A binder for this site had to solve a mixed chemical problem: covering aromatic and aliphatic side chains while accommodating the charged lysines and exposed backbone among them. The target was a LytTR family transcriptional regulator from the Terrabacteria group, possibly a single domain of it, and the binder was a nanobody.

Target sequence: MNDIIILSKSGRFISVKTINGEYILSDPLYQVEQKLNPTWFVKISQSEIVNLKYVKKWSFEGGGTIKIELINGIKSYTSRRYTKAIREILKGGKPLK

Starting nanobody: EVQLVESGGGLVQPGGSLRLSCAASGYSVSDYPMGWYRQAPGKGREFVAAIGLAGITRYADSVKGRFTISRDNSKNTVYLQMNSLRAEDTAVYYCAADGVTGTGPSYWGQGTQVTVSS

Computed backbone of the complex, before any changes:
């Protein structure tokens, strides 16, 4: 499903924010990840997967993390473990500044 | 009416280059994710390259380092620069645009043939 903006683990459930609304899934995040298009969906932390096509801009934060701003006012941050991989992906595009 | 029109395809020798263009009308290329897909005879349509709202680019592994997607908002056009072409790149190339409905690409062009042969 290509309209997903972000998936976030919350306790036992996954919050899925889409263009058309928000959904709750009970599946493990790794199982949901396997069904997503890897071209656009990437993990930014152990608990969050973002759809890169809906990123509006990003900025590098203190402490070695990246703030990611998505459509619909959604904001999230990479964890330190994932920041290097996300930085490499972002080098392929231009920030909007 | 939303239209996507591809051009720039043709016959080229291995190692050669082509630049494909996708001119859009009826909507702005800067407002939605855009992509290139291709279909070889007897095969399904496969992803080639895409550009997101922030200009983040993604590529299929088979074309990384050889193909470059770009966007010129003033001409409402998306490009695919194809270098170091190989026989396996032979296909009809399609431009696609995502709509806001969330079902993936909502608009497709008619396609342009790229043939890589000696």
């Amino acid at each position: 499903m290509n309209d997903i903006i972000i998936l976030s683990k919350s306790g036992r459930f996954i919050s899925v924010k889409t263009i058309n609304g928000e959904y709750i899934l009970s599946d493990p995040l790794y199982q949901v990840e396997q069904k997503l298009n890897p071209t656009w969906f990437v993990k930014i932390s152990q608990s969050e997967i973002v759809n890169l096509k809906y990123v509006k801009k990003w900025s590098f934060e203190g402490g070695g993390t990246i703030k990611i701003e998505l459509i619909n006012g959604i904001k999230s941050y990479t964890s330190r473990r994932y920041t290097k991989a996300i930085r490499e992906i972002l080098k392929g595009g231009k920030p909007l500044k | 009416e939303v239209q996507l029109v591809e051009s720039g395809g043709g016959l080229v020798q291995p190692g050669g280059s082509l630049r494909l263009s996708c001119a859009a009308s009826g909507y702005s290329v800067s407002d939605y994710p855009m992509g290139w897909y291709r279909q070889a005879p007897g095969k399904g349509r496969e992803f080639v390259a895409a550009i997101g709202l922030a200009g983040i680019t993604r590529y299929a592994d088979s074309v990384k380092g050889r193909f470059t997607i770009s966007r010129d908002n003033s001409k409402n056009t998306v490009y695919l620069q194809m270098n170091s072409l190989r026989a396996e790149d032979t296909a009809v190339y399609y431009c696609a645009a995502d709509g806001v409905t969330g079902t993936g690409p909502s608009y497709w062009g008619q396609g342009t043939q790229v043939t890589v042969s000696s």

Nothing was measured in a laboratory: every structure was computed, and every effect was judged from the predicted interface. Residues are numbered sequentially along each chain, not by an antibody scheme, and all substitutions were in the binder.

At the start, the binder's CDR2 loop lay along the target's Lys53 to Lys56 and reached its Trp40, Trp58 and Leu90. Binder Pro33 in CDR1 and Asp98 in CDR3 both met target Lys53. Each trial was compared with the working design, the best one up to that point.

## Trial 1: Leu53Ala

Leu53Ala, in CDR2, weakened the modelled interaction. The leucine had rested against target Tyr54 and made a backbone hydrogen bond with target Lys53. Alanine could in principle keep that bond, but the variant could not be placed reliably on the target. The larger side chain may have helped hold the loop in position, and it was retained.

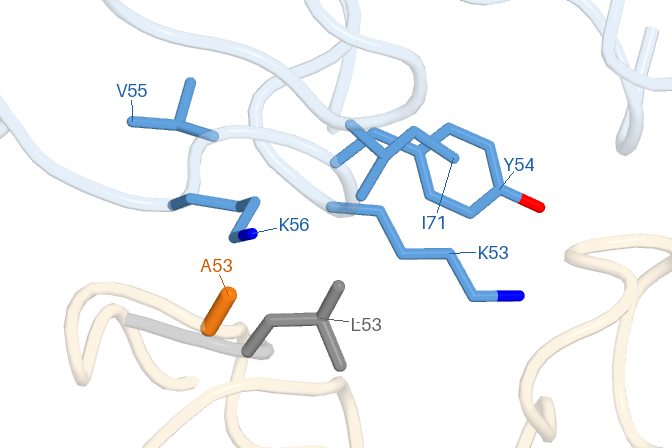
Leu53Ala near target Lys53, Tyr54 and Val55, with the old side chain gray, the new one orange and target residues blue. In every panel, a dashed line is a polar contact in that particular model; some don't hold up in repeat predictions, and the text doesn't count them.

## Trial 2: Gly52Ser

Gly52Ser, also in CDR2, brought a predicted gain. Glycine had only grazed target Trp40 and Lys53, whereas serine settled against Trp40. A small side chain probably filled space beside the ring and reduced the loop's flexibility. Binder Leu53 lost its contact with target Tyr54, and binder Ala54 its backbone hydrogen bond with target Val55, suggesting that the loop had shifted. Ser52 entered the working design.

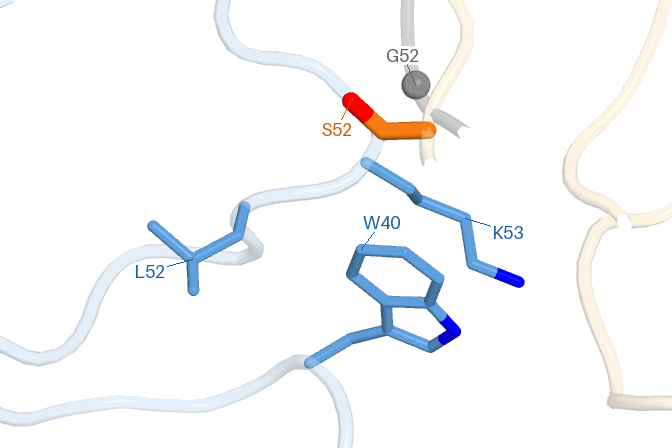
Gly52Ser beside target Trp40, Leu52 and Lys53.

## Trial 3: Ser52Phe

With Ser52Phe, the modelled interaction became weaker. The phenylalanine lay against target Leu52 and Lys53 instead of Trp40, and binder Ala50 and Arg58 lost their contacts with that tryptophan too. The ring was apparently too bulky for a space that suited serine, so serine stayed.

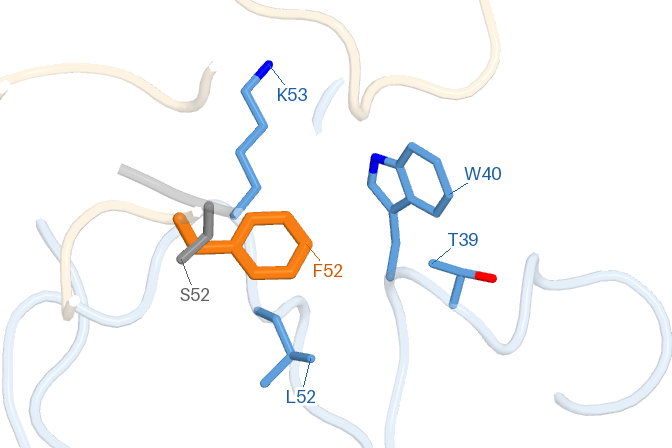
Ser52Phe with target Thr39, Trp40, Leu52 and Lys53.

## Trial 4: Gly55Glu

Gly55Glu, in CDR2, strengthened the modelled interaction. Glycine had scarcely reached target Gly92 and Gly93. Glutamate extended along target Lys94 and formed a salt bridge with it. Lysine offers both a hydrocarbon stem and a positive tip, and glutamate plausibly complemented both. The substitution was carried forward.

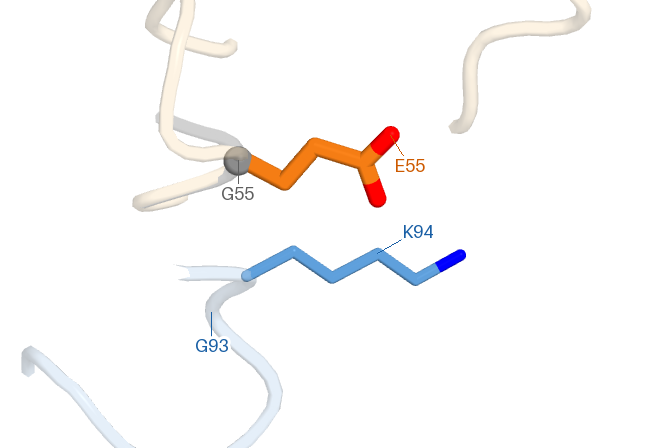
Gly55Glu next to target Gly93 and Lys94.

## Trial 5: Ala54Lys

Ala54Lys produced a large predicted loss. In the working design, this CDR2 alanine now nestled against target Trp58 and Leu96, with its backbone hydrogen-bonded to that of target Lys94. The lysine variant had no dependable modelled position. A long, positive side chain probably fitted poorly in a snug hydrophobic spot bordered by target lysines. Alanine remained.

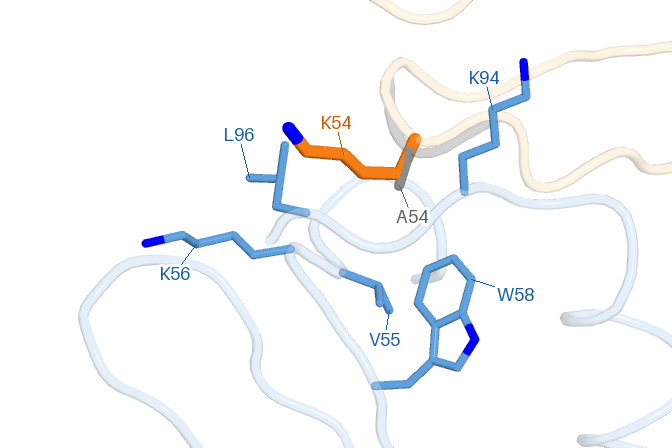
Ala54Lys among target Lys56, Trp58, Lys94 and Leu96.

## Trial 6: Ser28Thr + Glu55Gly

Ser28Thr + Glu55Gly left the modelled interaction weaker. Position 28, in CDR1, made no lasting target contact with either side chain. Glycine at 55 gave up the salt bridge and close contact with target Lys94. That was the likelier cause, given trial 4, although the threonine was not tested alone. Neither substitution was kept.

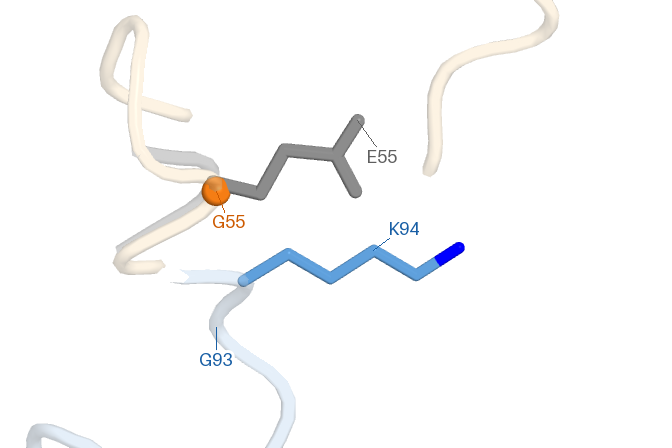
Glu55Gly beside target Gly93 and Lys94.

## Trial 7: Ile56Val

A large predicted loss followed Ile56Val, in CDR2. The isoleucine had occupied a hydrophobic patch formed by target Leu52, Val55, Trp58 and Leu90. Valine is only one methylene group smaller, yet the binder could no longer be positioned with confidence. This suggested that Ile56 was a closely fitted anchor, and it was retained.

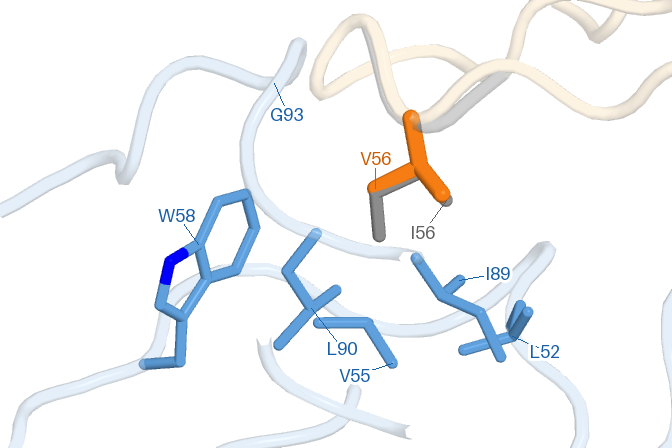
Ile56Val amid target Leu52, Val55, Trp58 and Leu90.

## Trial 8: Pro33Ile + Asp98Glu

Pro33Ile + Asp98Glu gave a predicted gain. In CDR1, proline had contacted target Lys53, and isoleucine added hydrophobic contact with target Trp40. In CDR3, glutamate preserved the salt bridge that aspartate had made with Lys53. A backbone hydrogen bond also appeared from binder Val100 to target Tyr54. This trial alone could not divide the credit, and both substitutions joined the working design.

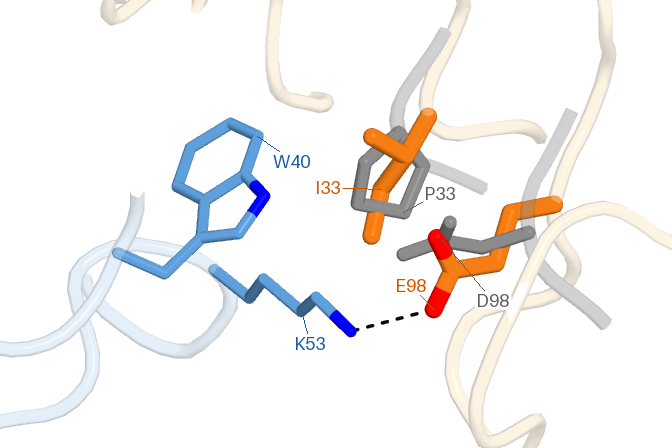
Pro33Ile + Asp98Glu with target Trp40 and Lys53.

## Trial 9: Ile33Pro

Ile33Pro made the modelled interaction much weaker. Proline still met target Lys53 but not Trp40, and the hydrogen bond from binder Val100 to target Tyr54 disappeared. Closer contact between binder Glu98 and Lys53 did not compensate. Because Glu98 was held constant, this trial isolated the value of isoleucine, which probably both covered Trp40 and helped position CDR3. Ile33 stayed.

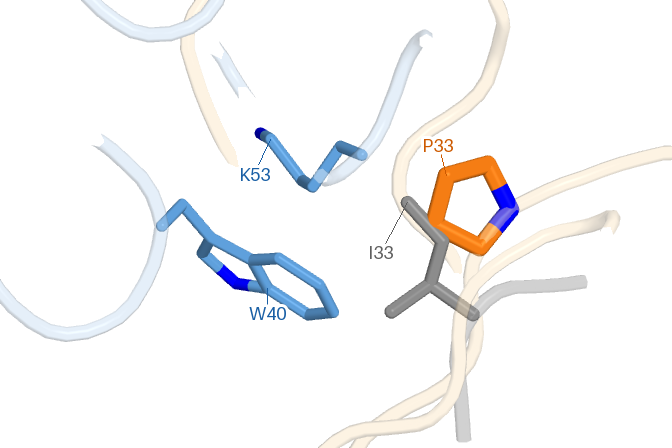
Ile33Pro near target Trp40 and Lys53.

## Trial 10: Leu53Ala + Glu98Asp

The outcome of Leu53Ala + Glu98Asp was a predicted loss. Leucine and alanine at 53 each only brushed target Leu96, and both acids at 98 formed the salt bridge with target Lys53. The contacts therefore did not explain the result, nor could it be assigned to either substitution. The working design was unchanged.

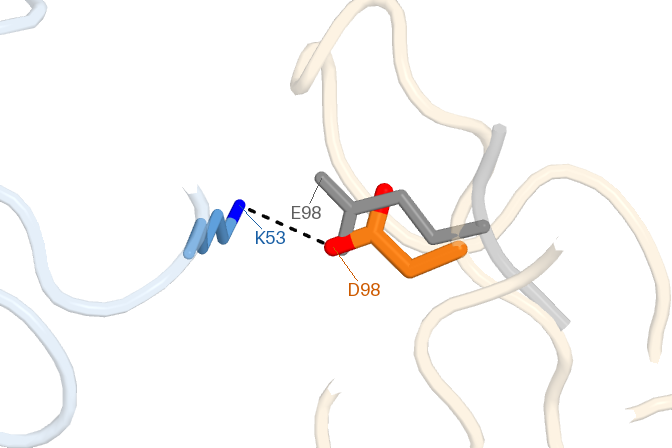
Glu98Asp beside target Lys53.

## Trial 11: Glu55Asp

Glu55Asp left the modelled interaction about the same. By this stage the glutamate lay against target Lys94 without a clear salt bridge, and aspartate contacted both Lys94 and target Gly93. Either acid seemed to suit this spot, so a precisely formed ion pair was probably unnecessary. Glutamate was kept.

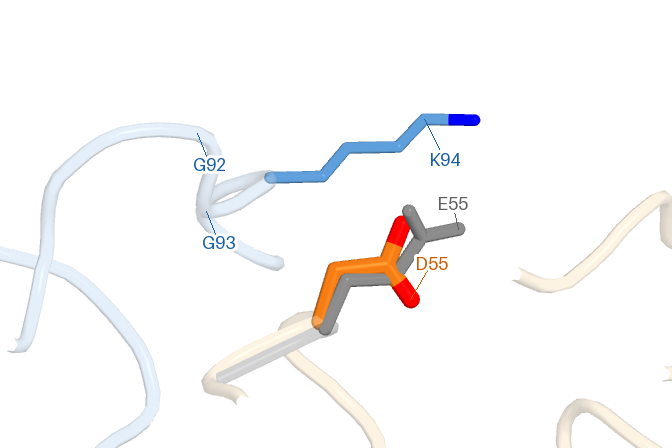
Glu55Asp alongside target Gly92, Gly93 and Lys94.

## Trial 12: Ala50Gly + Ile56Phe

Ala50Gly + Ile56Phe, both in CDR2, sharply weakened the modelled interaction. Removing the methyl group at 50 nearly abolished that residue's contact with target Trp40. Phenylalanine touched the same hydrophobic patch as isoleucine, plus target Gly93. Elsewhere, binder Ala54 parted from target Trp58, and hydrogen bonds were lost from binder Arg58 to target Pro38 and from binder Val100 to target Tyr54. A gap at 50, crowding at 56, or both may have unseated the binder. Neither substitution was adopted.

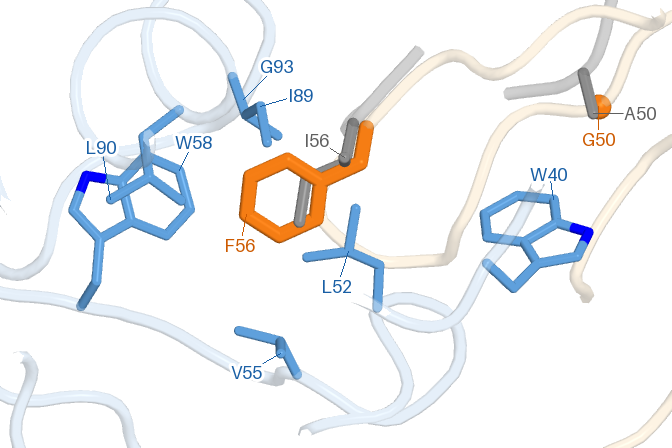
Ala50Gly + Ile56Phe with target Trp40, Leu52, Val55, Trp58 and Leu90.

## Trial 13: Thr103Asp

Thr103Asp, in CDR3, had no appreciable predicted effect. Threonine had made no persistent target contact, while aspartate touched target Asn2 and hydrogen-bonded to it. An exposed hydrogen bond near a chain end often adds little, because water serves both partners about as well. Threonine remained.

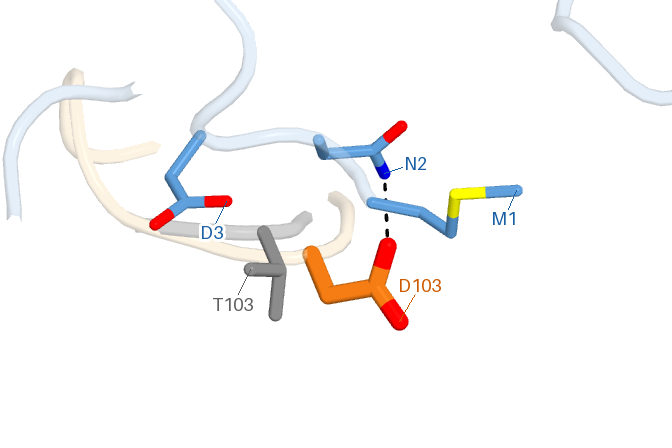
Thr103Asp near target Met1, Asn2 and Asp3.

## Trial 14: Ile33Trp + Glu55Tyr

For Ile33Trp + Glu55Tyr, the predicted loss was large. Tryptophan kept the contacts with target Trp40 and Lys53, reached target Leu52 and hydrogen-bonded to the Lys53 backbone. Tyrosine lay against target Gly93 and Lys94 but carried no negative charge. Binder Leu53 gained contact with target Leu96, while binder Ser52 left Trp40 and binder Ile56 left target Leu52. The added bulk may have displaced these well-fitted residues, though the separate effects were unknown. Both substitutions were discarded.

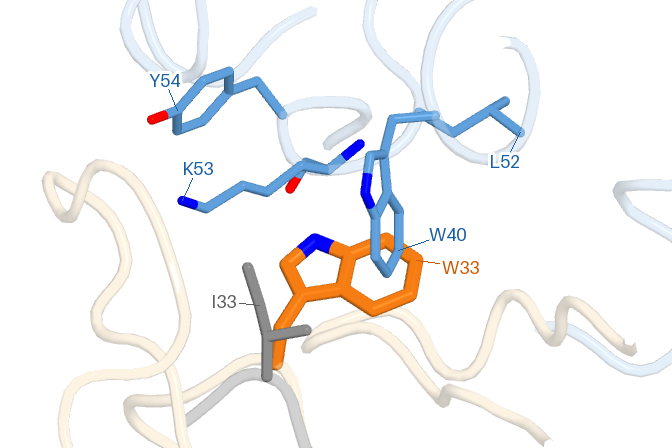
Ile33Trp with target Trp40, Leu52, Lys53 and Tyr54.

## Trial 15: Ile33Pro + Leu53Ala

The modelled interaction got weaker with Ile33Pro + Leu53Ala. As in trial 9, contact between position 33 and target Trp40 was lost, along with the hydrogen bond from binder Val100 to target Tyr54. Position 53 stayed at the fringe of target Leu96. The loss was smaller than with Ile33Pro alone, which the contacts did not explain. The pair was not kept.

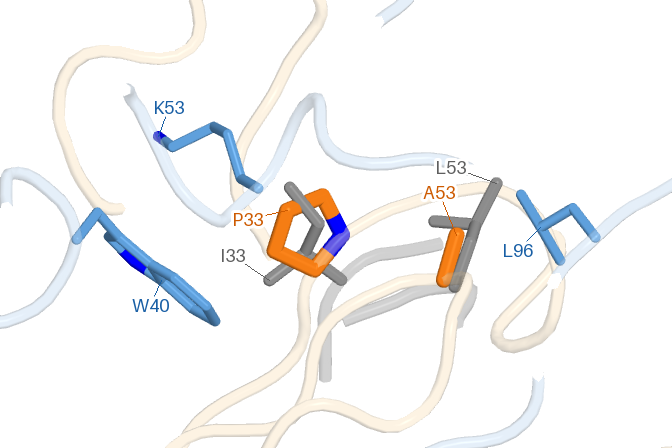
Ile33Pro + Leu53Ala near target Trp40, Lys53 and Leu96.

## Trial 16: Gly102Ser

Gly102Ser, in CDR3, made essentially no predicted difference. Glycine had skimmed target Asp3, Lys53 and Tyr54, and serine was similarly marginal near target Asn2 and Lys53. The hydroxyl apparently found no useful partner, and glycine stayed.

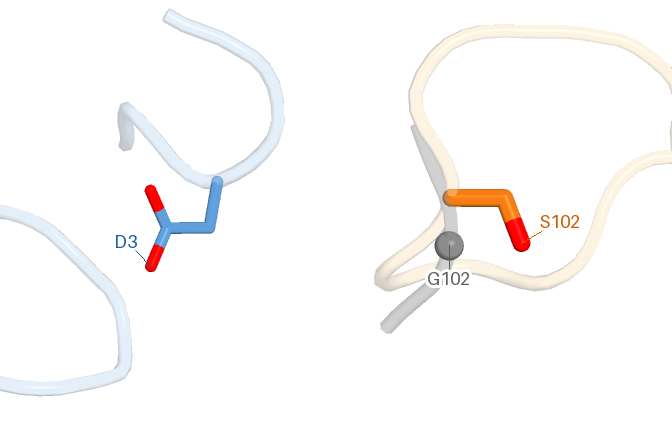
Gly102Ser near target Asp3.

## What the target wants from a binder

The best design overall carried Pro33Ile + Gly52Ser + Gly55Glu + Asp98Glu. Its modelled interaction was much stronger than that of the starting nanobody, and its interface was predicted with confidence.

Final nanobody: EVQLVESGGGLVQPGGSLRLSCAASGYSVSDYIMGWYRQAPGKGREFVAAISLAEITRYADSVKGRFTISRDNSKNTVYLQMNSLRAEDTAVYYCAAEGVTGTGPSYWGQGTQVTVSS

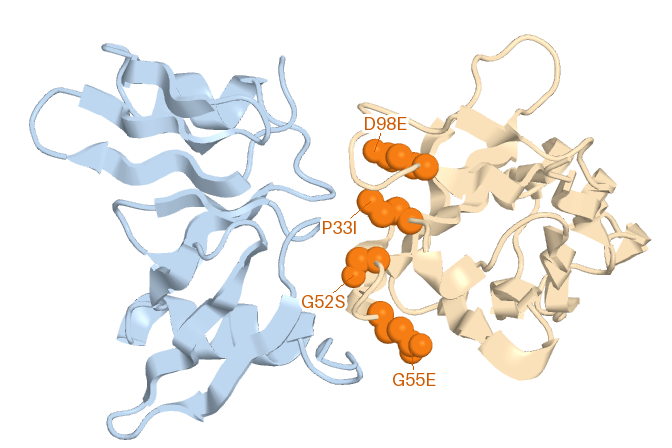
The final complex, with the target pale blue, the binder pale orange and side chains that differ from the start as orange spheres.

The predictions favored closely sized side chains at two hydrophobic areas. Around target Trp40, the binder did best with isoleucine at 33 and serine at 52, alongside Ala50. At target Trp58 and its neighbors, isoleucine at binder position 56 and a small alanine at 54 were preferred. Leu53 was worth retaining, although its final contacts did not show why.

Acids suited the target's lysines: glutamate or aspartate at binder position 55 beside Lys94, and an acid at 98 facing Lys53, where glutamate's advantage over aspartate was never isolated. Binder Ala54, Arg58 and Val100 supplied hydrogen bonds involving backbone atoms, and framework Phe47 rested on target Thr39.

The predictions argued against proline at binder position 33, phenylalanine at 52, lysine at 54, glycine at 55 and valine at 56. Aromatics at 33, 55 and 56 fared badly too, but were tested only in pairs of substitutions, and the polar changes at 102 and 103 offered nothing. Overall, the models favored side chains that filled the available space without displacing their neighbors.